Designing a minibinder for a DinB family protein

Our starting design was an 86-residue minibinder that laid its second and third helices against a mostly helical face of a DinB family protein from Chloroflexota. All structures and binding effects here were model predictions, and experiments might show something different.

The target sequence: MTVYSGTFASTPDATAVDLKDPLAEAREKLRQAARLPFHAHQPHSWQTSFRQLVADARIDVRRHIWTAALPDSPLNEVENREPRLLSKVGVQREEHESFAARADELVDEASAPGEVDIWKMIELGEKAILLEMALARHHNRLMQLVYETTLRDLGEAG

The starting binder: MTQEEAIEKIKELMDLIDEAVEKVDNGEDEFENLEKMVDYFIKIRKTAKKVYDKASEDAKKEILDFFRKAKKLFLEEMKKVRKKKD

A model of the two together, with the target as the first chain:
Amino acid sequence: MTVYSGTFASTPDATAVDLKDPLAEAREKLRQAARLPFHAHQPHSWQTSFRQLVADARIDVRRHIWTAALPDSPLNEVENREPRLLSKVGVQREEHESFAARADELVDEASAPGEVDIWKMIELGEKAILLEMALARHHNRLMQLVYETTLRDLGEAG
Amino acid sequence: MTQEEAIEKIKELMDLIDEAVEKVDNGEDEFENLEKMVDYFIKIRKTAKKVYDKASEDAKKEILDFFRKAKKLFLEEMKKVRKKKD
């Protein structure tokens, strides 16, 4: 039955899958945090905005790590189907530990009591960008692993 | 290090950022050159921090303008690379 007297304007399942990639969401929030303008005379406003963005990105990083641990995740499918790629799967998992630690550090530093001077604002922005770039590289390598697994299966099936 | 020496060093780092921008625009090792831009930006921060508190008001404004320019260049290039890869 496609029609209810409906609380739904759209099909939530399709929208949720397409729009809720945790890595893409984390990366966008880290980019927004890095774009915050320097306010040497209003550090509290900057800090409040930056802290919220990186805290939200940390949640998204943790969601990615959880999703990747599920049995039918792309990373688990690569691991189960292509034993030759196990070392690269291991690198992906080591990177998960690094991302979690870096996200925690970023939130902790953005939440530290005391004055945030312009140098700390710049440094935190640098850390946000470096994490964003690491997530981007991680994603690209994961997609390459999935592609290699898919290509191998097509050849074997033939 | 004097404020004049720091500003000259920062100008050299800005030239290196401009070179990395050209390589990214030409599709040459895009992520590697984005990382170089961040490395140069970090060096600008460290250099500026050595002299900023004692610098003249004109030098302080010039140093902050370098940061704004470098940040803008980086974010624009990262946006271009993201569109190509996505």

The binder's second helix ran along the target from Trp119 to Arg137. Its third helix touched the same stretch and also reached the target's Arg31 to Phe38, where a helix gave way to a loop. Each mutant was built on the best design so far, which I'll call the baseline, and compared with it.

We began with the binder's Val38 to Ala, in the second helix, where valine rested on the target's Leu130. The predicted verdict was essentially unchanged binding, so valine stayed. Alanine still reached that leucine, suggesting that a small side chain sufficed.

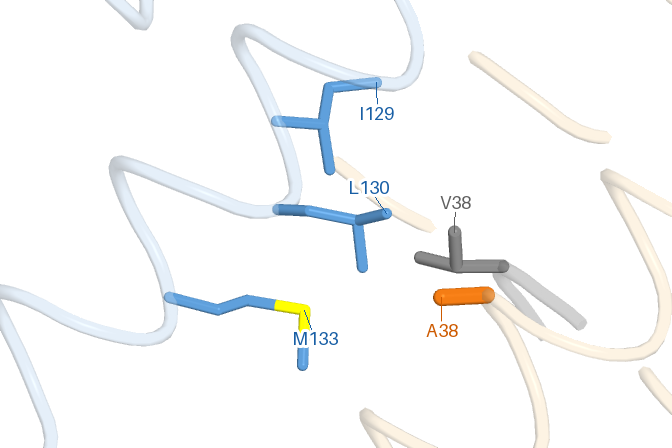
Val38 to Ala, with the old side chain in gray, the new one in orange, and the target's Ile129, Leu130 and Met133 in blue. In every panel, a dashed line is a polar contact in that particular model; the text goes by what most predictions agree on, which may be fewer bonds.

The next mutant combined Leu34 to Val with Arg82 to Gln. The leucine, in the second helix, grazed the target's Met133, while the arginine, in the third, lay against the similarly charged target Arg31. This interface was predicted to bind worse. Valine settled against the methionine and glutamine kept the arginine contact, but binder Phe31 lost target Ala136. Valine suits helices less well than leucine, which may have mattered, though neither mutation was tested alone.

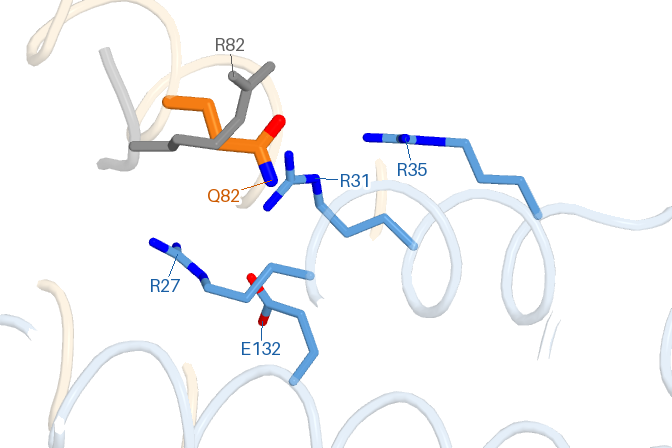
Arg82 to Gln, with the target's Arg27, Arg31, Arg35 and Glu132.

Phe66 to Tyr changed a third-helix residue that had no consistent contact with the target. Next to the baseline, this mutant was predicted to bind about equally well. Tyrosine made no lasting contact either, so its hydroxyl presumably had little to offer the interface.

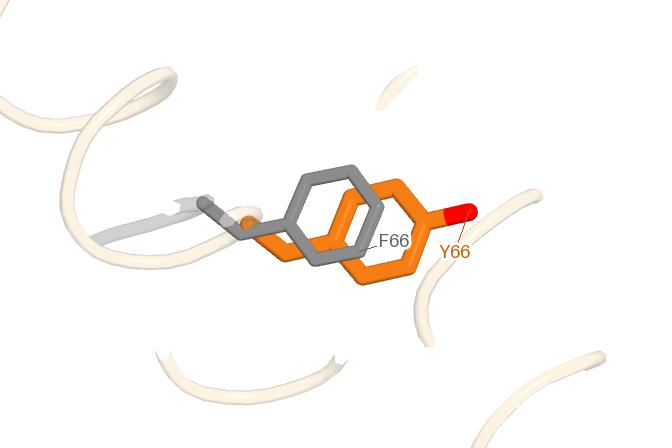
Phe66 to Tyr, with no target residue near enough to draw.

Then came Lys71 to Gln. This third-helix lysine hydrogen-bonded to the backbone of the target's Ala34 and Leu36 and leaned on its Arg35 and Phe38. According to the model, the mutation probably lowered affinity. Glutamine kept the backbone bonds and the phenylalanine contact but lost the arginine. Exposed carbonyls at the end of a helix favor a nearby positive charge, so a neutral amide may have been a poorer partner.

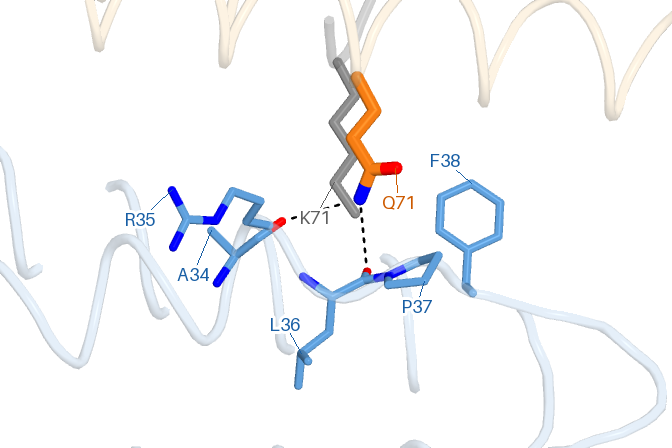
Lys71 to Gln, with the target's Ala34 through Phe38.

Phe31 to Tyr added a hydroxyl to a second-helix ring that sat on the target's Met133 and Ala136. In predicted binding, the mutant underperformed the baseline. Tyrosine only brushed those residues and target Arg27, suggesting that the more polar ring seated less snugly in this setting.

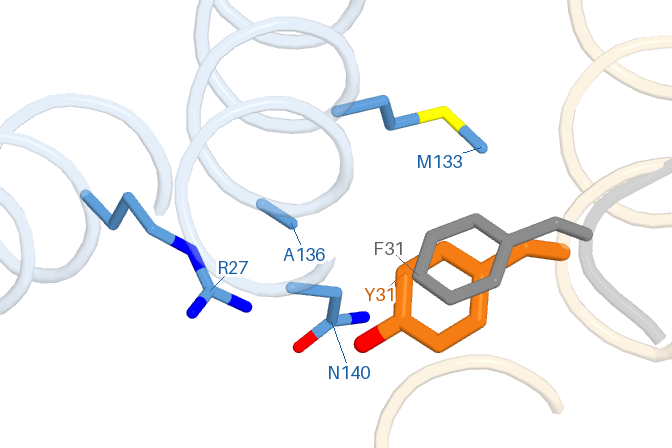
Phe31 to Tyr, with the target's Arg27, Met133, Ala136 and Asn140.

Still on the starting design, Glu35 to Tyr replaced a second-helix residue that touched the target's Met133 and formed a salt bridge with its Arg137. With this mutation the modelled complex strengthened, giving us a new baseline. Tyrosine gave up the salt bridge but lay across both Leu130 and Met133 of the target. Covering that hydrophobic patch was plausibly worth more than the charge pair.

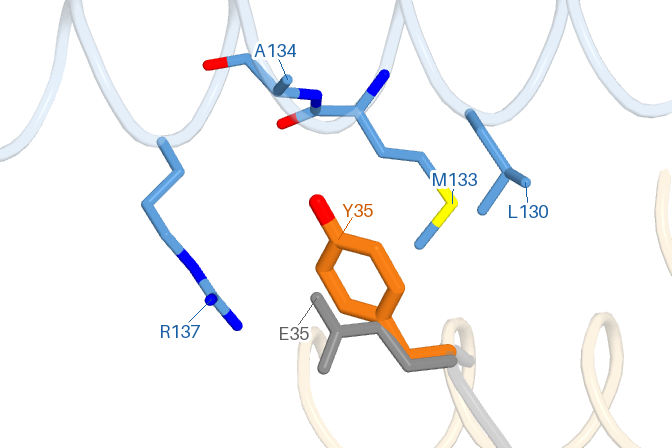
Glu35 to Tyr, with the target's Leu130, Met133, Ala134 and Arg137.

Arg45 to Lys came together with Lys71 to Arg. From the second helix, Arg45 touched the target's Trp119, Ile122 and Glu123 and formed a salt bridge with its Glu126, while binder Lys71 held the target backbone at Ala34 and Leu36. The computed verdict was greatly reduced binding. Lys45 kept the salt bridge but lost target Glu123. Arg71 traded the backbone bond with target Leu36 for one with Ile122, and left the target's Arg35 and Phe38 for Ile129. Both charges were preserved, so shape and reach probably mattered, although the blame could not be divided.

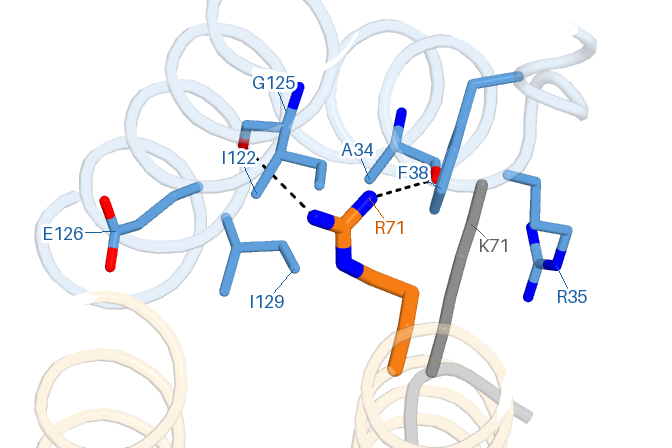
Lys71 to Arg, with target residues including Ala34, Phe38, Ile122 and Ile129.

Phe31 to Tyr then returned, now with Tyr35 a helical turn away and the original ring resting only on target Ala136. The interface was predicted to bind much as before, and phenylalanine stayed. Tyrosine merely skimmed target Met133. The ring had fewer contacts to lose this time, which might explain the milder result.

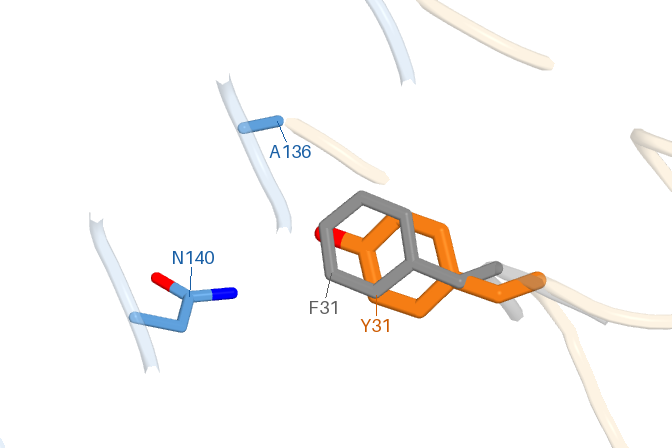
Phe31 to Tyr, with the target's Ala136 and Asn140.

Tyr35 to Phe removed the hydroxyl from the binder ring covering the target's Leu130 and Met133. Compared with the baseline, the mutant was expected to bind worse, so tyrosine remained. Phenylalanine kept both contacts and added target Arg137, so the contacts did not explain the loss. The hydroxyl may have suited the border between a hydrophobic patch and water.

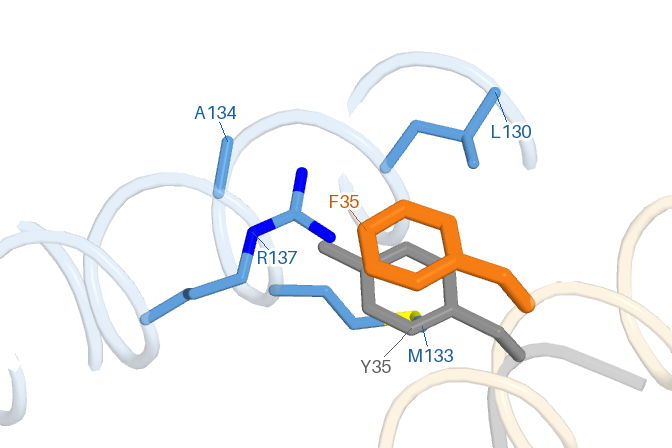
Tyr35 to Phe, with the target's Leu130, Met133, Ala134 and Arg137.

In the third helix, Phe74 to Ile replaced a ring that touched the target's Ile129 and Met133. By the model's account, this probably raised affinity, and it was carried forward. Isoleucine itself touched only target Ile129, but its neighbors shifted: binder Val38 gained target Met133, binder Leu75 gained target Ala34, and binder Met78 exchanged target Arg31 for Glu132. The smaller side chain may have let the surrounding surfaces fit together better.

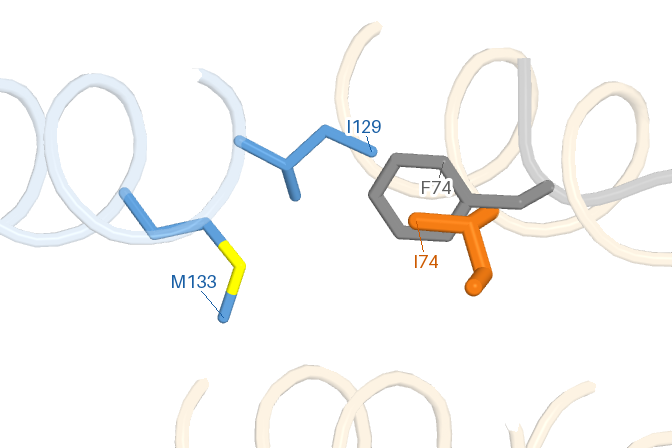
Phe74 to Ile, with the target's Ile129 and Met133.

The following mutant paired Arg45 to Phe with Lys71 to Arg. Beforehand, Arg45 still held its salt bridge to target Glu126, and Lys71 its bonds to the target's Ala34 and Leu36. Predicted binding fell far below the baseline. Phenylalanine kept the target's Trp119 and Ile122 but lost both glutamates. Arginine bonded to the backbone of target Ile122 in place of the lysine's two partners, and binder Tyr35 slipped off target Leu130. Disturbing two polar anchors was the likely cost. Both double mutants at these positions contained Arg71, so neither isolated the role of position 45.

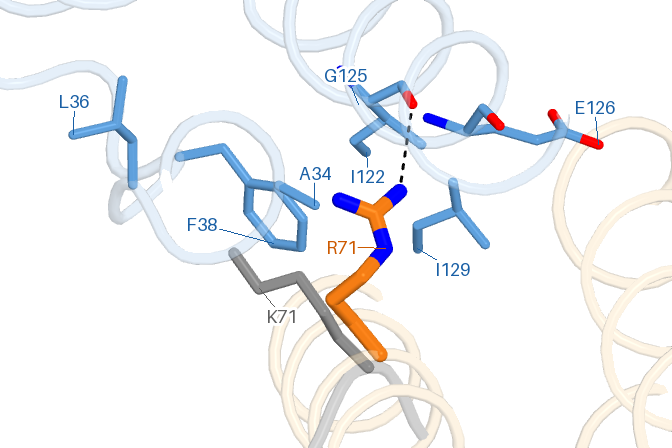
Lys71 to Arg, with target residues including Ala34, Leu36, Phe38, Ile122 and Gly125.

Arg82 to Glu reversed a binder charge that sat against two positive target residues, Arg27 and Arg31. The modelled complex held together about as before, and arginine stayed. Glutamate formed a salt bridge with target Arg31 but lost the earlier packing. Perhaps these effects cancelled, or water screened the charges so near the binder's end.

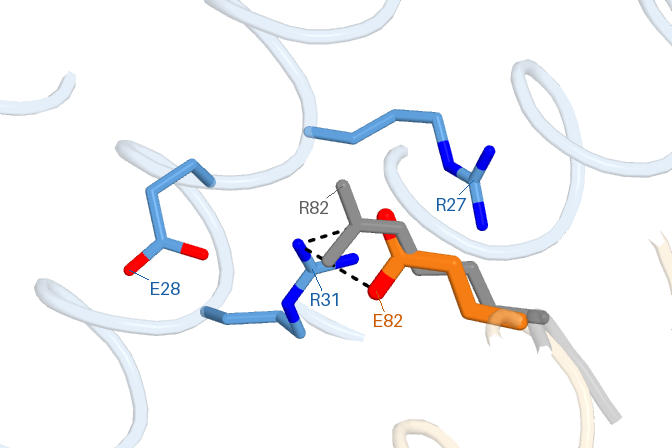
Arg82 to Glu, with the target's Arg27, Glu28 and Arg31.

Next, Phe31 to Tyr was combined with Phe67 to Leu. Phe31 now lay on the target's Ala136 and Arg137, and Phe67, in the binder's third helix, on the target's Phe38, Trp119 and Ile122. The predicted verdict was improved binding, and both mutations entered the baseline. Each new residue kept its predecessor's partners. Binder Tyr35 gained target Arg137 and binder Arg68 gained target Phe38, while the binder's Arg45 and Arg82 lost target Trp119 and Arg27, respectively. Leucine may have fitted more easily among the target's rings, but without a single mutant on this baseline, the credit belonged to the pair.

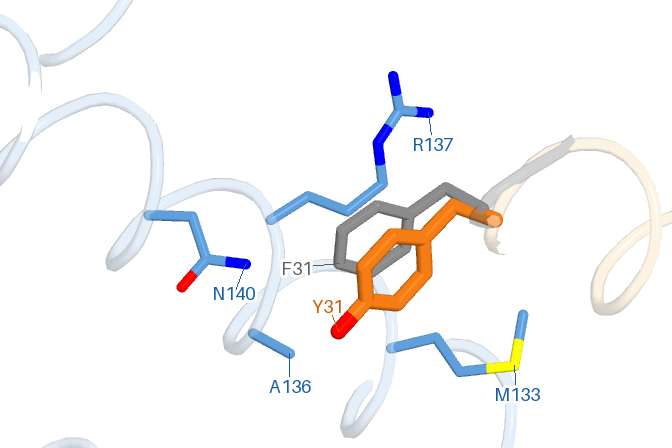
Phe31 to Tyr, with the target's Met133, Ala136, Arg137 and Asn140.

Lys49 to Arg altered a second-helix side chain lying against target Trp119. The interface was computed to bind about the same, so lysine was retained. Arginine kept the tryptophan contact and added a salt bridge to target Asp117. Such surface pairs often barely repay the cost of shedding water, which may have been the case here.

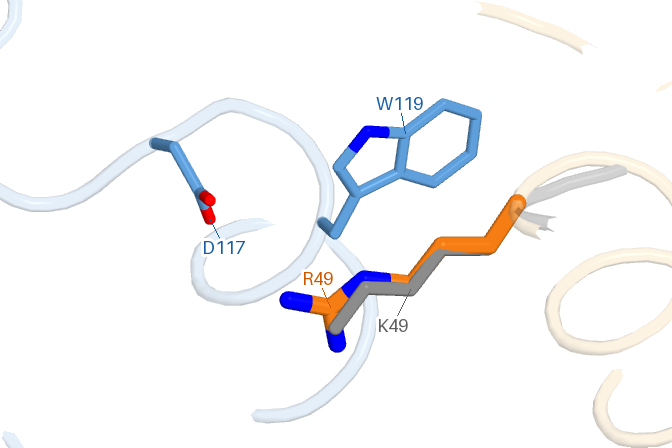
Lys49 to Arg, with the target's Asp117 and Trp119.

Leu64 to Tyr enlarged a third-helix residue that only just reached the target's Phe38 and Ile118. Beside the baseline, the mutant was predicted to bind about as well, and it was set aside. Tyrosine pressed against both residues and hydrogen-bonded to the backbone of target Phe38. The contacts did not reveal why this brought no gain.

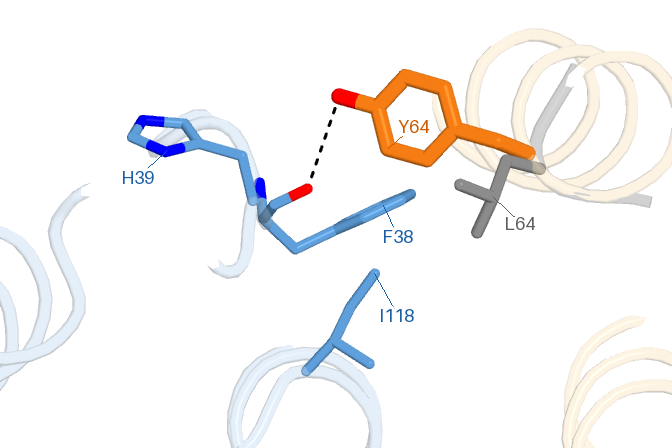
Leu64 to Tyr, with the target's Phe38, His39 and Ile118.

Leu34 to Tyr placed a ring where the binder's leucine now rested on target Met133. The model suggested that affinity probably changed little, and leucine stayed. Tyrosine reached target Ile129 as well, and the binder's Met78 and Val81 gained target Arg31 and Met133, respectively. Binder Tyr31 left target Ala136 and hydrogen-bonded to target Asn140. This looked like an exchange of one workable arrangement for another.

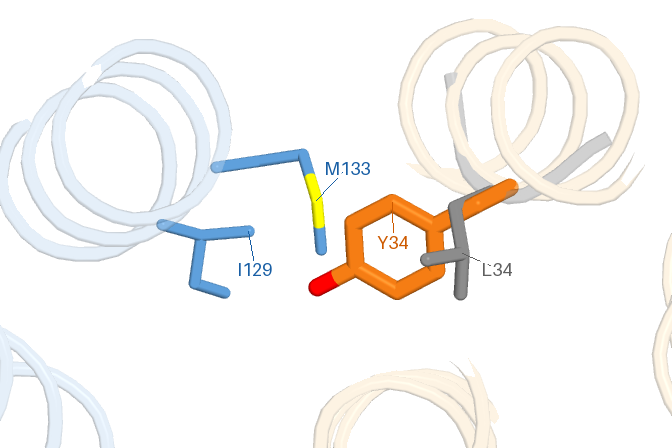
Leu34 to Tyr, with the target's Ile129 and Met133.

Tyr52 to Lys replaced a second-helix ring that lay against target Trp119. In predicted binding, this mutant fell far short of the baseline. The model could not place it reliably on the target, so its contacts were unknown. A flexible, charged chain was presumably a poor substitute for a broad ring beside the tryptophan.

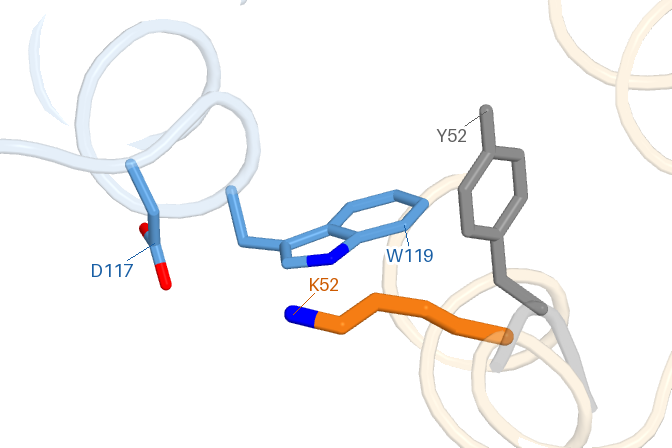
Tyr52 to Lys, laid onto the baseline's pose, with the target's Asp117 and Trp119.

The best design overall therefore carried Phe31 to Tyr, Glu35 to Tyr, Phe67 to Leu and Phe74 to Ile. It was predicted to bind far better than the start, with a confidently modelled interface.

Its sequence: MTQEEAIEKIKELMDLIDEAVEKVDNGEDEYENLYKMVDYFIKIRKTAKKVYDKASEDAKKEILDFLRKAKKLILEEMKKVRKKKD

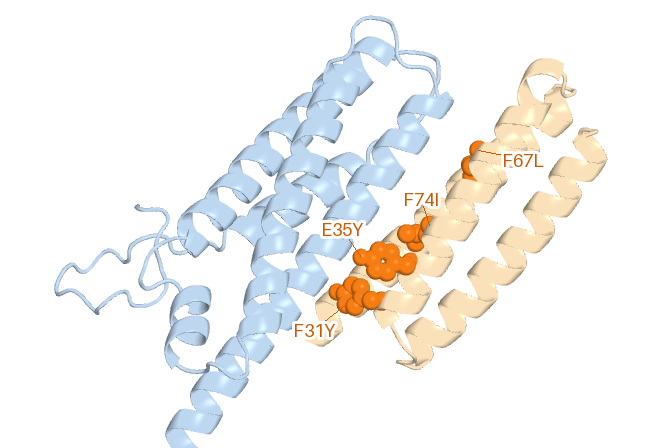
The final complex, with the target in pale blue, the binder in pale orange, and the side chains that differ from the start as orange spheres.

So what did this target want from a binder? On the second helix, the predictions favored Tyr52 against target Trp119, and Tyr35, over either glutamate or phenylalanine, across the target's Leu130 and Met133. Between them, binder Arg45 facing the target's Glu123 and Glu126 looked worth keeping, though it was never changed alone. On the third helix, they favored Lys71 at the backbone of the target's Ala34 and Leu36, and the compact, hydrophobic Ile74 against target Ile129. Binder Leu67 was favored in company with Tyr31, which had not helped alone.

The predictions argued against putting lysine at binder position 52, neutralizing position 71, placing arginine there while replacing Arg45, or pairing Val34 with Gln82. Extra salt bridges and hydrogen bonds around the edges made little difference. What they favored was well-fitted hydrophobic packing around the polar anchors already in place.